# Editing a nanobody against a Vibrionaceae CSD protein

The nanobody covers a patch of strands and adjoining loops on a CSD domain-containing protein from Vibrionaceae, where aliphatic side chains lie among glycines and charged residues. All structures and outcomes here are computed predictions, and none was measured.

Target sequence: MISHTGIIRSYNPTNRTGLITCDLGGDIRFFGANIASQGQPVSGSLVEFDMDDSSNSLQAVKIRFV

Starting nanobody: EVQLLESGGGEVQPGGSLRLSCAASGFTISYNPMSWYRQAPGKQREWVSTILVIGVTVYAESVKGRFTISRDNAKNTLYLQMSSLRAEDTAVYYCATTLRARRPRASGGPDYWGQGTLVTVKP

Structure prediction before any mutation:
Amino acid sequence: MISHTGIIRSYNPTNRTGLITCDLGGDIRFFGANIASQGQPVSGSLVEFDMDDSSNSLQAVKIRFV
Amino acid sequence: EVQLLESGGGEVQPGGSLRLSCAASGFTISYNPMSWYRQAPGKQREWVSTILVIGVTVYAESVKGRFTISRDNAKNTLYLQMSSLRAEDTAVYYCATTLRARRPRASGGPDYWGQGTLVTVKP
């Protein structure tokens, strides 16, 4: 079980998608439905998350505010 | 006692440059993500930029390519180099950080804030 850390750099509330910049570099997409914490994603928020590559694209899941 | 003290704000013409400083005390900036936020008159406070512990820098789209966040770990000081300034950059700029991640948080936003420094870009 490996978690990753990063910062929400953007979130579009209309289509409920966003990007996280990972602590080690690079961006990963996320969907609002995959936020595990209570509250709304806001640019600048620090997060922990898991990576999920079970679809055709890599995404962040189980996103938790830290 | 944790303190964040911003300086370097002032008036500048469009297209101009300013460098903001944030002197930190009571904690070590290199062990913590450090952020700049800003609040324009009549608007909500918005995130501008963050430097992560390992040195990765992240920017809001509105400032990307014009602002550069950096730090001097020996001086325990965070900087924001602003260039190509526009009227919409007029705001109070805040230095901010989070030192604790042990309790559930609603947004992951910063716990500690400076007093702010005013940047005015004249038309």

Numbering runs sequentially along each chain and follows no antibody scheme. At the start, the binder's framework W47 lies against target I7, R9, S43 and G44. CDR2 covers target I7, T21, D23 and L24, CDR1 meets target L46, and CDR3 reaches target L46 and V66. Each candidate is made from, and compared with, the best design so far, called the reference.

## T50→V

Q: What does T50→V in CDR2 do?

A: Predicted affinity falls, and the edit is dropped. Binder T50 rests on target I7, while the candidate cannot be placed reliably. Valine is similar in size, so threonine's hydroxyl may matter, though the contacts do not show how.

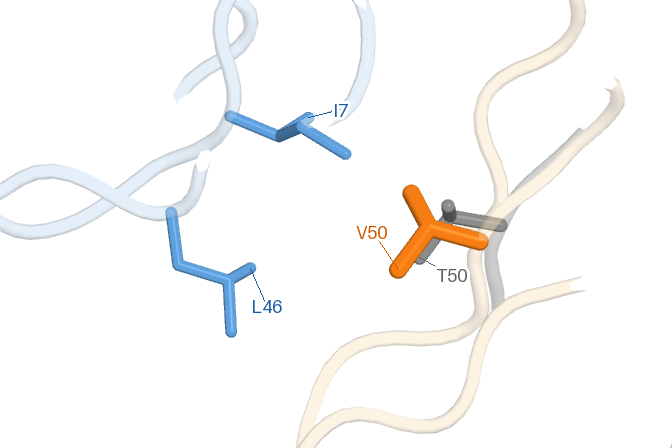
T50→V is shown near target I7 and L46, with the old side chain gray, the new one orange and target residues blue. Dashes in these pictures mark polar contacts in a single prediction; the text counts only contacts that most of the models share.

## P33→Q

Q: How does P33→Q in CDR1 fare?

A: It is predicted to diminish binding. Binder P33 sits against target L46, and with glutamine the pose becomes uncertain. A flexible, polar chain may suit that leucine less well than a compact ring.

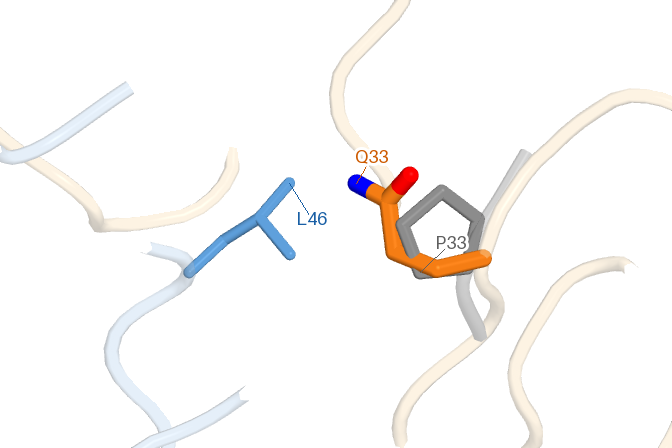
P33→Q appears beside target L46.

## P33→W

Q: What about P33→W at the same position?

A: Predicted affinity falls, so proline stays. No dependable pose emerges to replace its contact with target L46. Since polar and aromatic replacements both lose, proline's small size or rigidity may be what counts.

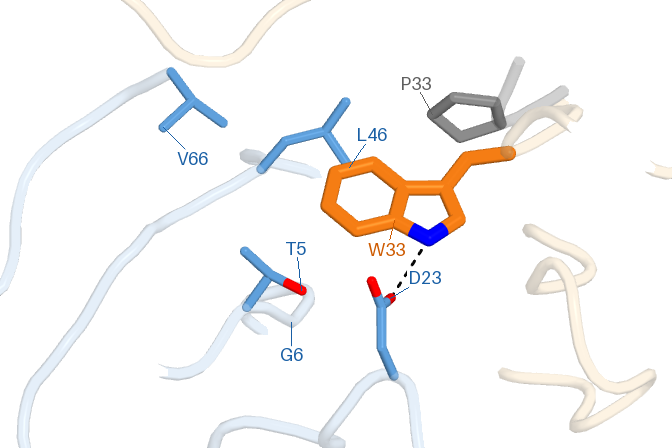
P33→W is drawn with target T5, G6, D23, L46 and V66.

## L52→I and V56→A

Q: What follows from pairing L52→I with V56→A in CDR2?

A: The pair is predicted to diminish binding and is discarded. In the reference, binder L52 contacts target I7 and D23, while binder V56 skims the stretch around target D23. The candidate's placement is unclear. Either the shifted branch at 52 or the shorter chain at 56 could loosen the fit.

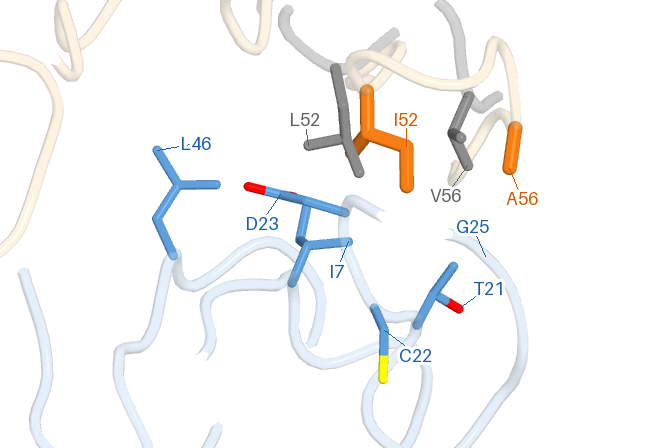
L52→I and V56→A are shown among target I7, T21, C22, D23, G25 and L46.

## P33→A, V58→I and R105→M

Q: How do P33→A, V58→I and R105→M, one in each CDR, act together?

A: Predicted affinity falls sharply, and the reference stands. Before editing, binder P33 meets target L46, binder V58 meets target I7 and T21, and binder R105 hydrogen-bonds to the backbone of target V66. With all three changed there is no trustworthy pose, and no single edit can be blamed.

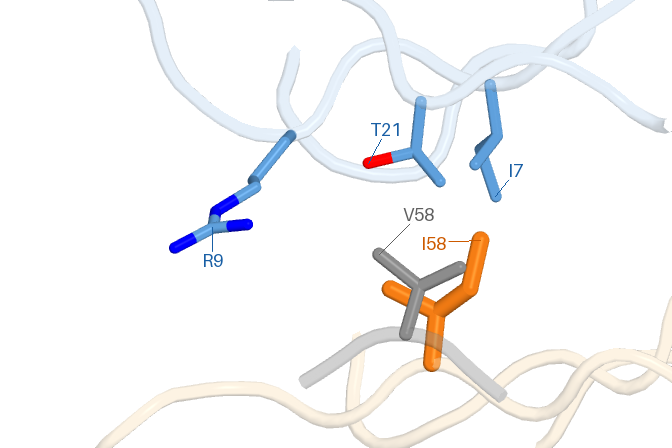
V58→I is pictured with target I7, R9 and T21.

## S107→G

Q: What is the effect of S107→G in CDR3?

A: This edit is predicted to diminish binding and is not kept. Binder S107 only grazes target F65, and the candidate's pose is unresolved, so the contacts explain little. Glycine may make the loop too mobile.

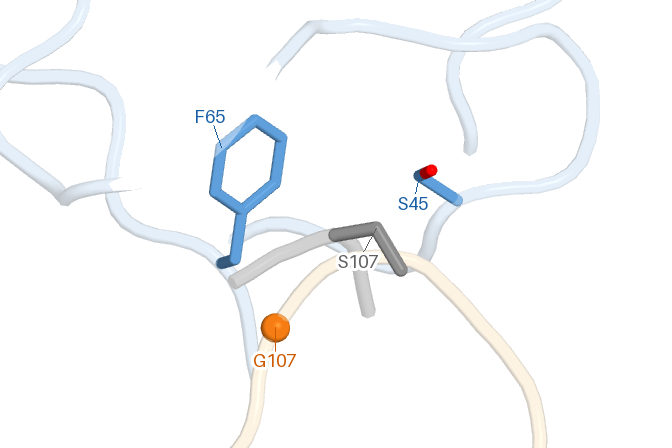
S107→G appears near target S45 and F65.

## A101→E

Q: What happens when A101→E puts an acid in CDR3?

A: Predicted affinity is essentially unchanged, and the reference stays. Binder A101 leans on target V66, whereas glutamate finds no consistent partner. The alanine contact seems to contribute little.

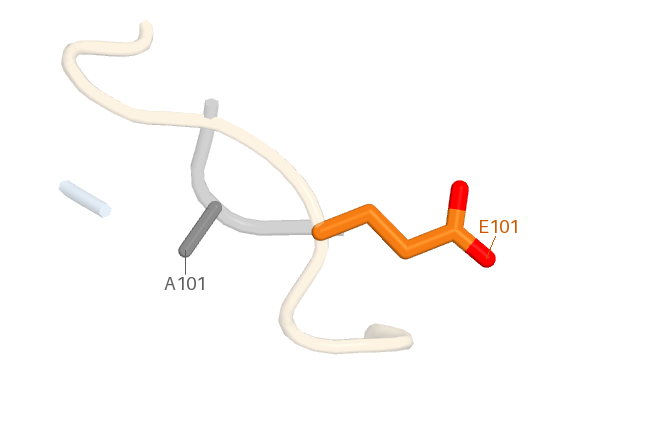
A101→E is shown with the old binder laid onto the new pose and no target residue close enough to draw.

## G108→D

Q: How does the CDR3 edit G108→D compare?

A: Predicted affinity falls, so glycine remains. Binder G108 forms a backbone-to-backbone hydrogen bond with target L46, and the aspartate candidate has no settled pose. A side chain here may obstruct the close approach of the two backbones.

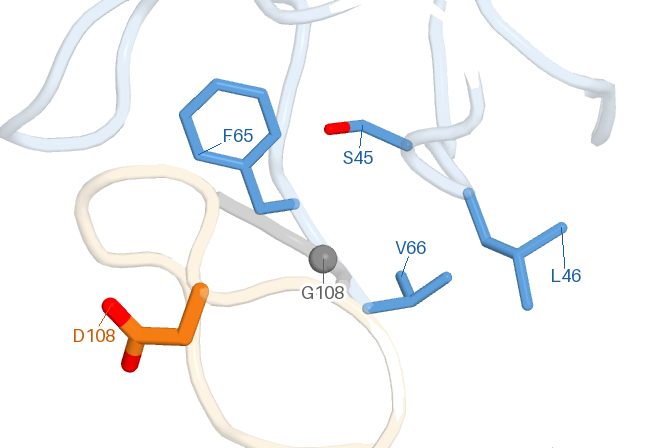
G108→D is laid onto the earlier pose beside target S45, L46, F65 and V66.

## A106→Y

Q: What comes of A106→Y in CDR3?

A: Tyrosine is predicted to diminish binding and is set aside. Binder A106 lightly brushes target Q38, G39, Q40 and F65. The candidate cannot be positioned with confidence, perhaps because the loop has little room for a ring here.

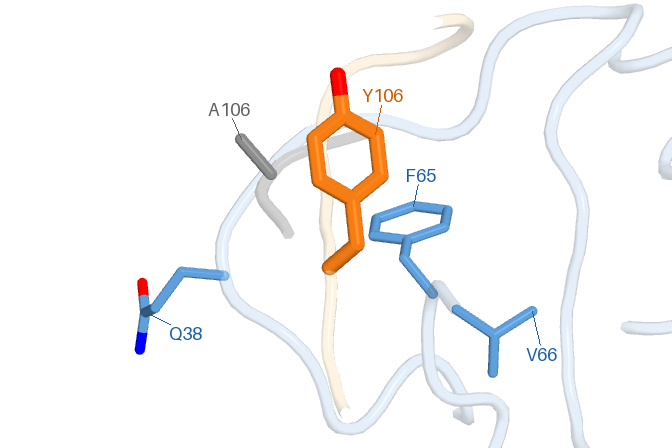
A106→Y is overlaid on the earlier pose near target Q38, F65 and V66.

## R105→F

Q: Where does R105→F in CDR3 lead?

A: Predicted affinity falls, leaving the reference in place. Binder R105 lies against target V66 and hydrogen-bonds to its backbone. A phenylalanine side chain cannot donate such a bond, which may matter, although the new pose is too uncertain to tell.

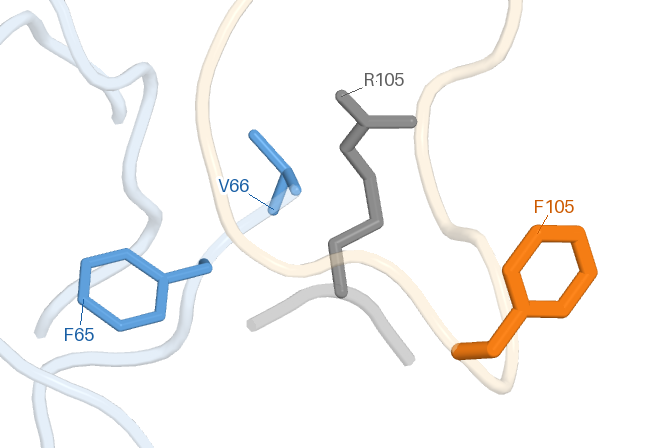
R105→F is placed on the earlier pose with target F65 and V66.

## A101→S, A106→G and S107→D

Q: What do A101→S, A106→G and S107→D do together in CDR3?

A: They are predicted to boost binding, and this candidate becomes the reference. Binder residues 101 and 105 give up their hold on target V66, while binder G106 and G108 gain backbone-to-backbone hydrogen bonds with it. Binder D107 only skims target S45, F65 and V66, and binder V58 gains contact with target R9. Backbone pairing may explain the gain, but no edit can be credited alone.

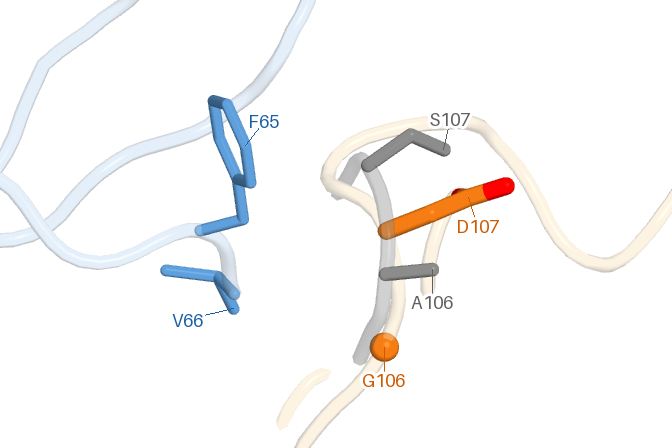
A106→G and S107→D appear with target F65 and V66, the old binder laid onto the new pose.

## L52→F

Q: How does L52→F in CDR2 affect the design?

A: Predicted affinity rises, and the edit is carried forward. Phenylalanine keeps leucine's contacts with target I7 and D23 and adds target G6, where the lack of a side chain plausibly leaves room for a flat ring. Binder V56 settles onto target D23 and L24, and binder R100 forms a salt bridge with target E48, while binder P33 leaves target L46.

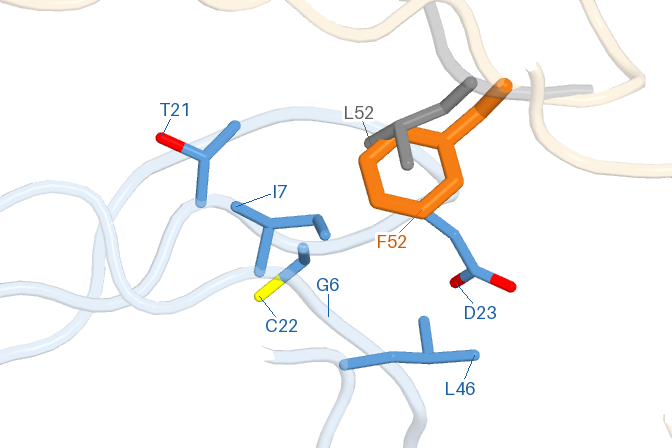
L52→F is drawn among target G6, I7, T21, C22, D23 and L46.

## R103→N

Q: What results from R103→N in CDR3?

A: It is predicted to diminish binding, so arginine stays. Either residue makes only glancing contact with target V66, suggesting an indirect effect. Binder F52 gains contact with target L46, but binder R100 loses its salt bridge to target E48, and binder G108 loses its backbone bond to target V66.

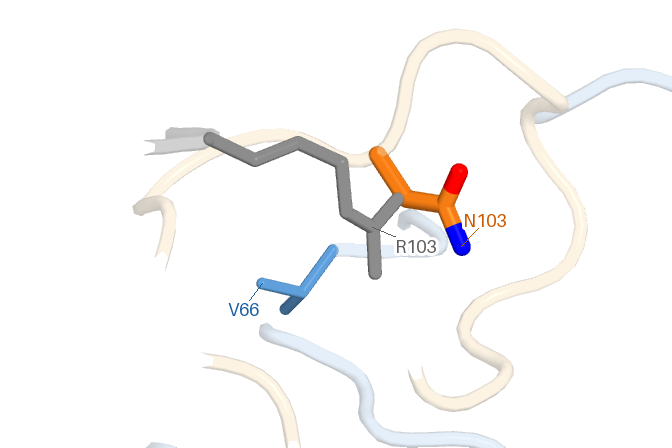
R103→N is shown near target V66, with the old binder superposed on the new pose.

## R100→Y, R105→S and G108→D

Q: How does CDR3 respond to R100→Y, R105→S and G108→D?

A: Predicted affinity falls steeply, and none is kept. In the reference, binder R100 pairs with target E48, binder R105 grazes target F65 and V66, and binder G108 bonds to the backbones of target L46 and V66. The candidate has no reliable placement. G108→D, already unfavorable alone, probably contributes, but the edits' shares are unknown.

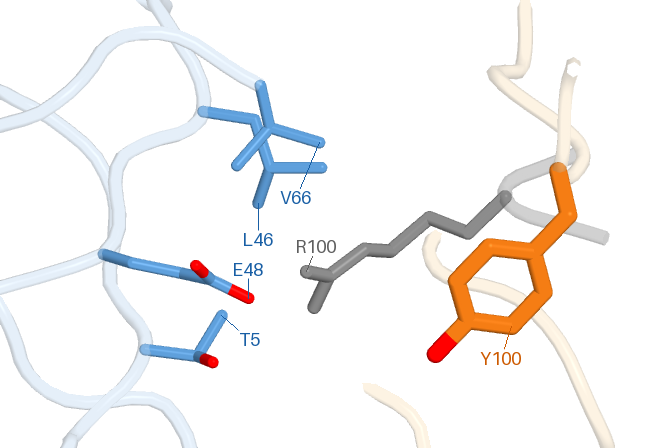
R100→Y is laid onto the earlier pose among target T5, L46, E48 and V66.

## T98→W

Q: What does T98→W, near the start of CDR3, bring?

A: It is predicted to boost binding and joins the reference. Threonine hardly reaches target L46, whereas tryptophan lies against both target I7 and L46, likely burying more nonpolar surface. The salt bridge from binder R100 to target E48 disappears, so that pairing appears dispensable.

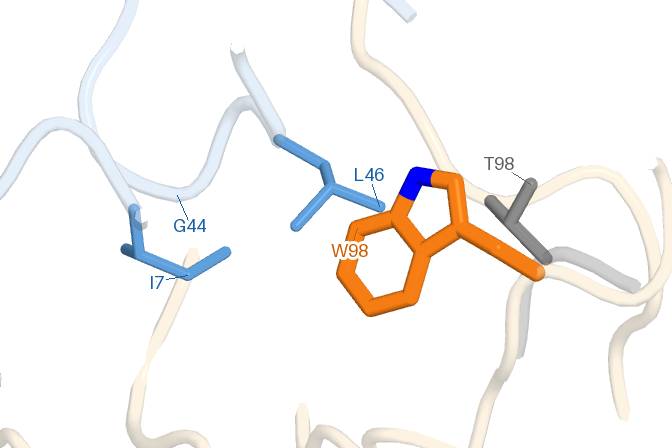
T98→W is pictured beside target I7, G44 and L46.

## Y59→E, D107→W and G108→D

Q: What happens with Y59→E in CDR2 plus D107→W and G108→D in CDR3?

A: The combination is predicted to diminish binding greatly and is rejected. Binder position 59 brushes target R9 before and after. Unlike aspartate, binder W107 makes broad contact, including target I8, I35, V42 and F65, and hydrogen-bonds to the backbone of target Q38, G39 and Q40. Yet binder D108 loses glycine's bonds to target L46 and V66. That loss may outweigh the added contacts, though the effects cannot be separated.

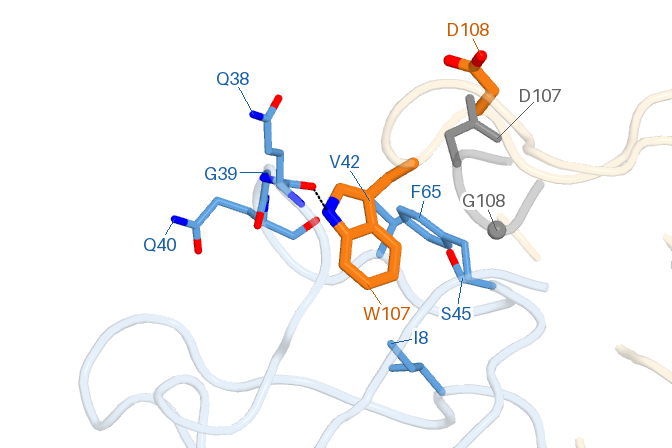
D107→W and G108→D are shown with target I8, Q38, G39, Q40, V42, S45 and F65.

## F52→R

Q: How does F52→R in CDR2 turn out?

A: Predicted affinity falls sharply, and phenylalanine is retained. The ring covers target G6, I7 and D23. Arginine instead hydrogen-bonds to the backbone of target G6, forms a salt bridge with target D23 and touches target L46. Despite some gains elsewhere, binder Y37 loses its bond to target G44, and binder V56 leaves target L24 and G25. Polar bonds apparently cannot replace the ring's fit.

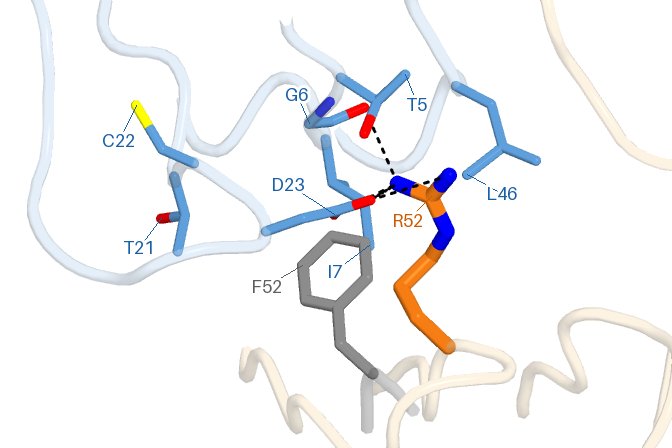
F52→R appears among target T5, G6, I7, T21, C22, D23 and L46.

## D107→L

Q: What is the outcome of D107→L in CDR3?

A: Leucine is predicted to diminish binding, so aspartate stays. Binder D107 only skims the target, while leucine rests on target F65 and gains a backbone hydrogen bond to target S45. These added contacts do not explain the loss. Aspartate may favor the loop's shape or solvation.

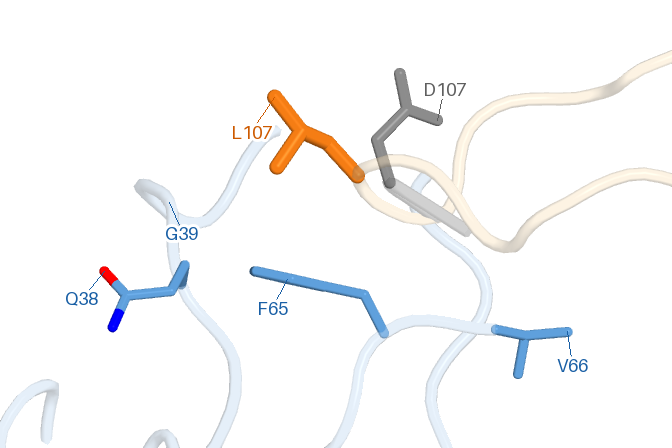
D107→L is drawn near target Q38, G39, F65 and V66.

## I54→L, D107→S and G108→L

Q: How do I54→L in CDR2 and D107→S and G108→L in CDR3 fare together?

A: Predicted affinity falls by a wide margin, and the reference holds. Binder position 54 loosens its contact with target L24, and positions 107 and 108 keep no stable contact, losing the backbone bonds to target L46 and V66. Binder W98 also leaves target I7, while binder F52 gains target C22. Replacing glycine is a plausible cause, but it is not isolated here.

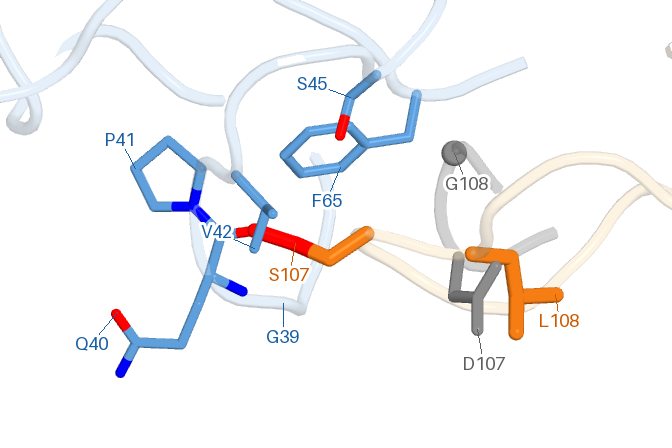
G108→L and D107→S appear with target G39, Q40, P41, V42, S45 and F65, the old binder laid onto the new pose.

## The resulting design

The best design is the reference established by T98→W, which also carries L52→F, A101→S, A106→G and S107→D. Its predicted affinity is far above that of the start, and its interface is modelled with confidence.

Final sequence: EVQLLESGGGEVQPGGSLRLSCAASGFTISYNPMSWYRQAPGKQREWVSTIFVIGVTVYAESVKGRFTISRDNAKNTLYLQMSSLRAEDTAVYYCATWLRSRRPRGDGGPDYWGQGTLVTVKP

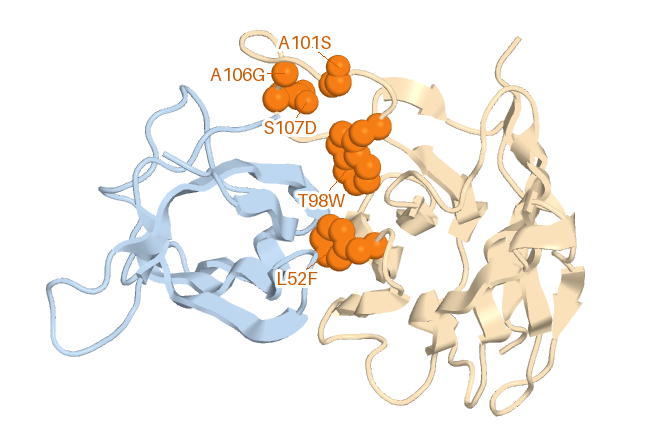
The whole final complex is shown with the target pale blue, the binder pale orange and side chains that differ from the start as orange spheres.

## What this target wants from a binder

The predictions favor a largely nonpolar cover over target I7 and L46. Aromatic side chains suit binder position 52, over target G6 and I7, and position 98, spanning target I7 and L46. Binder W47, T50 and V58 also surround target I7, while aliphatic binder I54 and V56 cover the loop around target L24.

They also favor hydrogen bonds to the target's backbone, from binder Y37 to target G44 and from binder G108 to target L46 and V66. Every candidate that replaces this glycine fares worse. Nearby, binder S101, G106 and D107 are favored as a set, along with arginine over asparagine at 103.

Edits to avoid, on these predictions, are arginine at binder position 52, valine at 50, larger residues at 33, tyrosine at 106, and glycine or leucine at 107. Extra contacts or a new salt bridge do not ensure higher predicted affinity, especially when they displace the aromatic cover or the backbone pairing.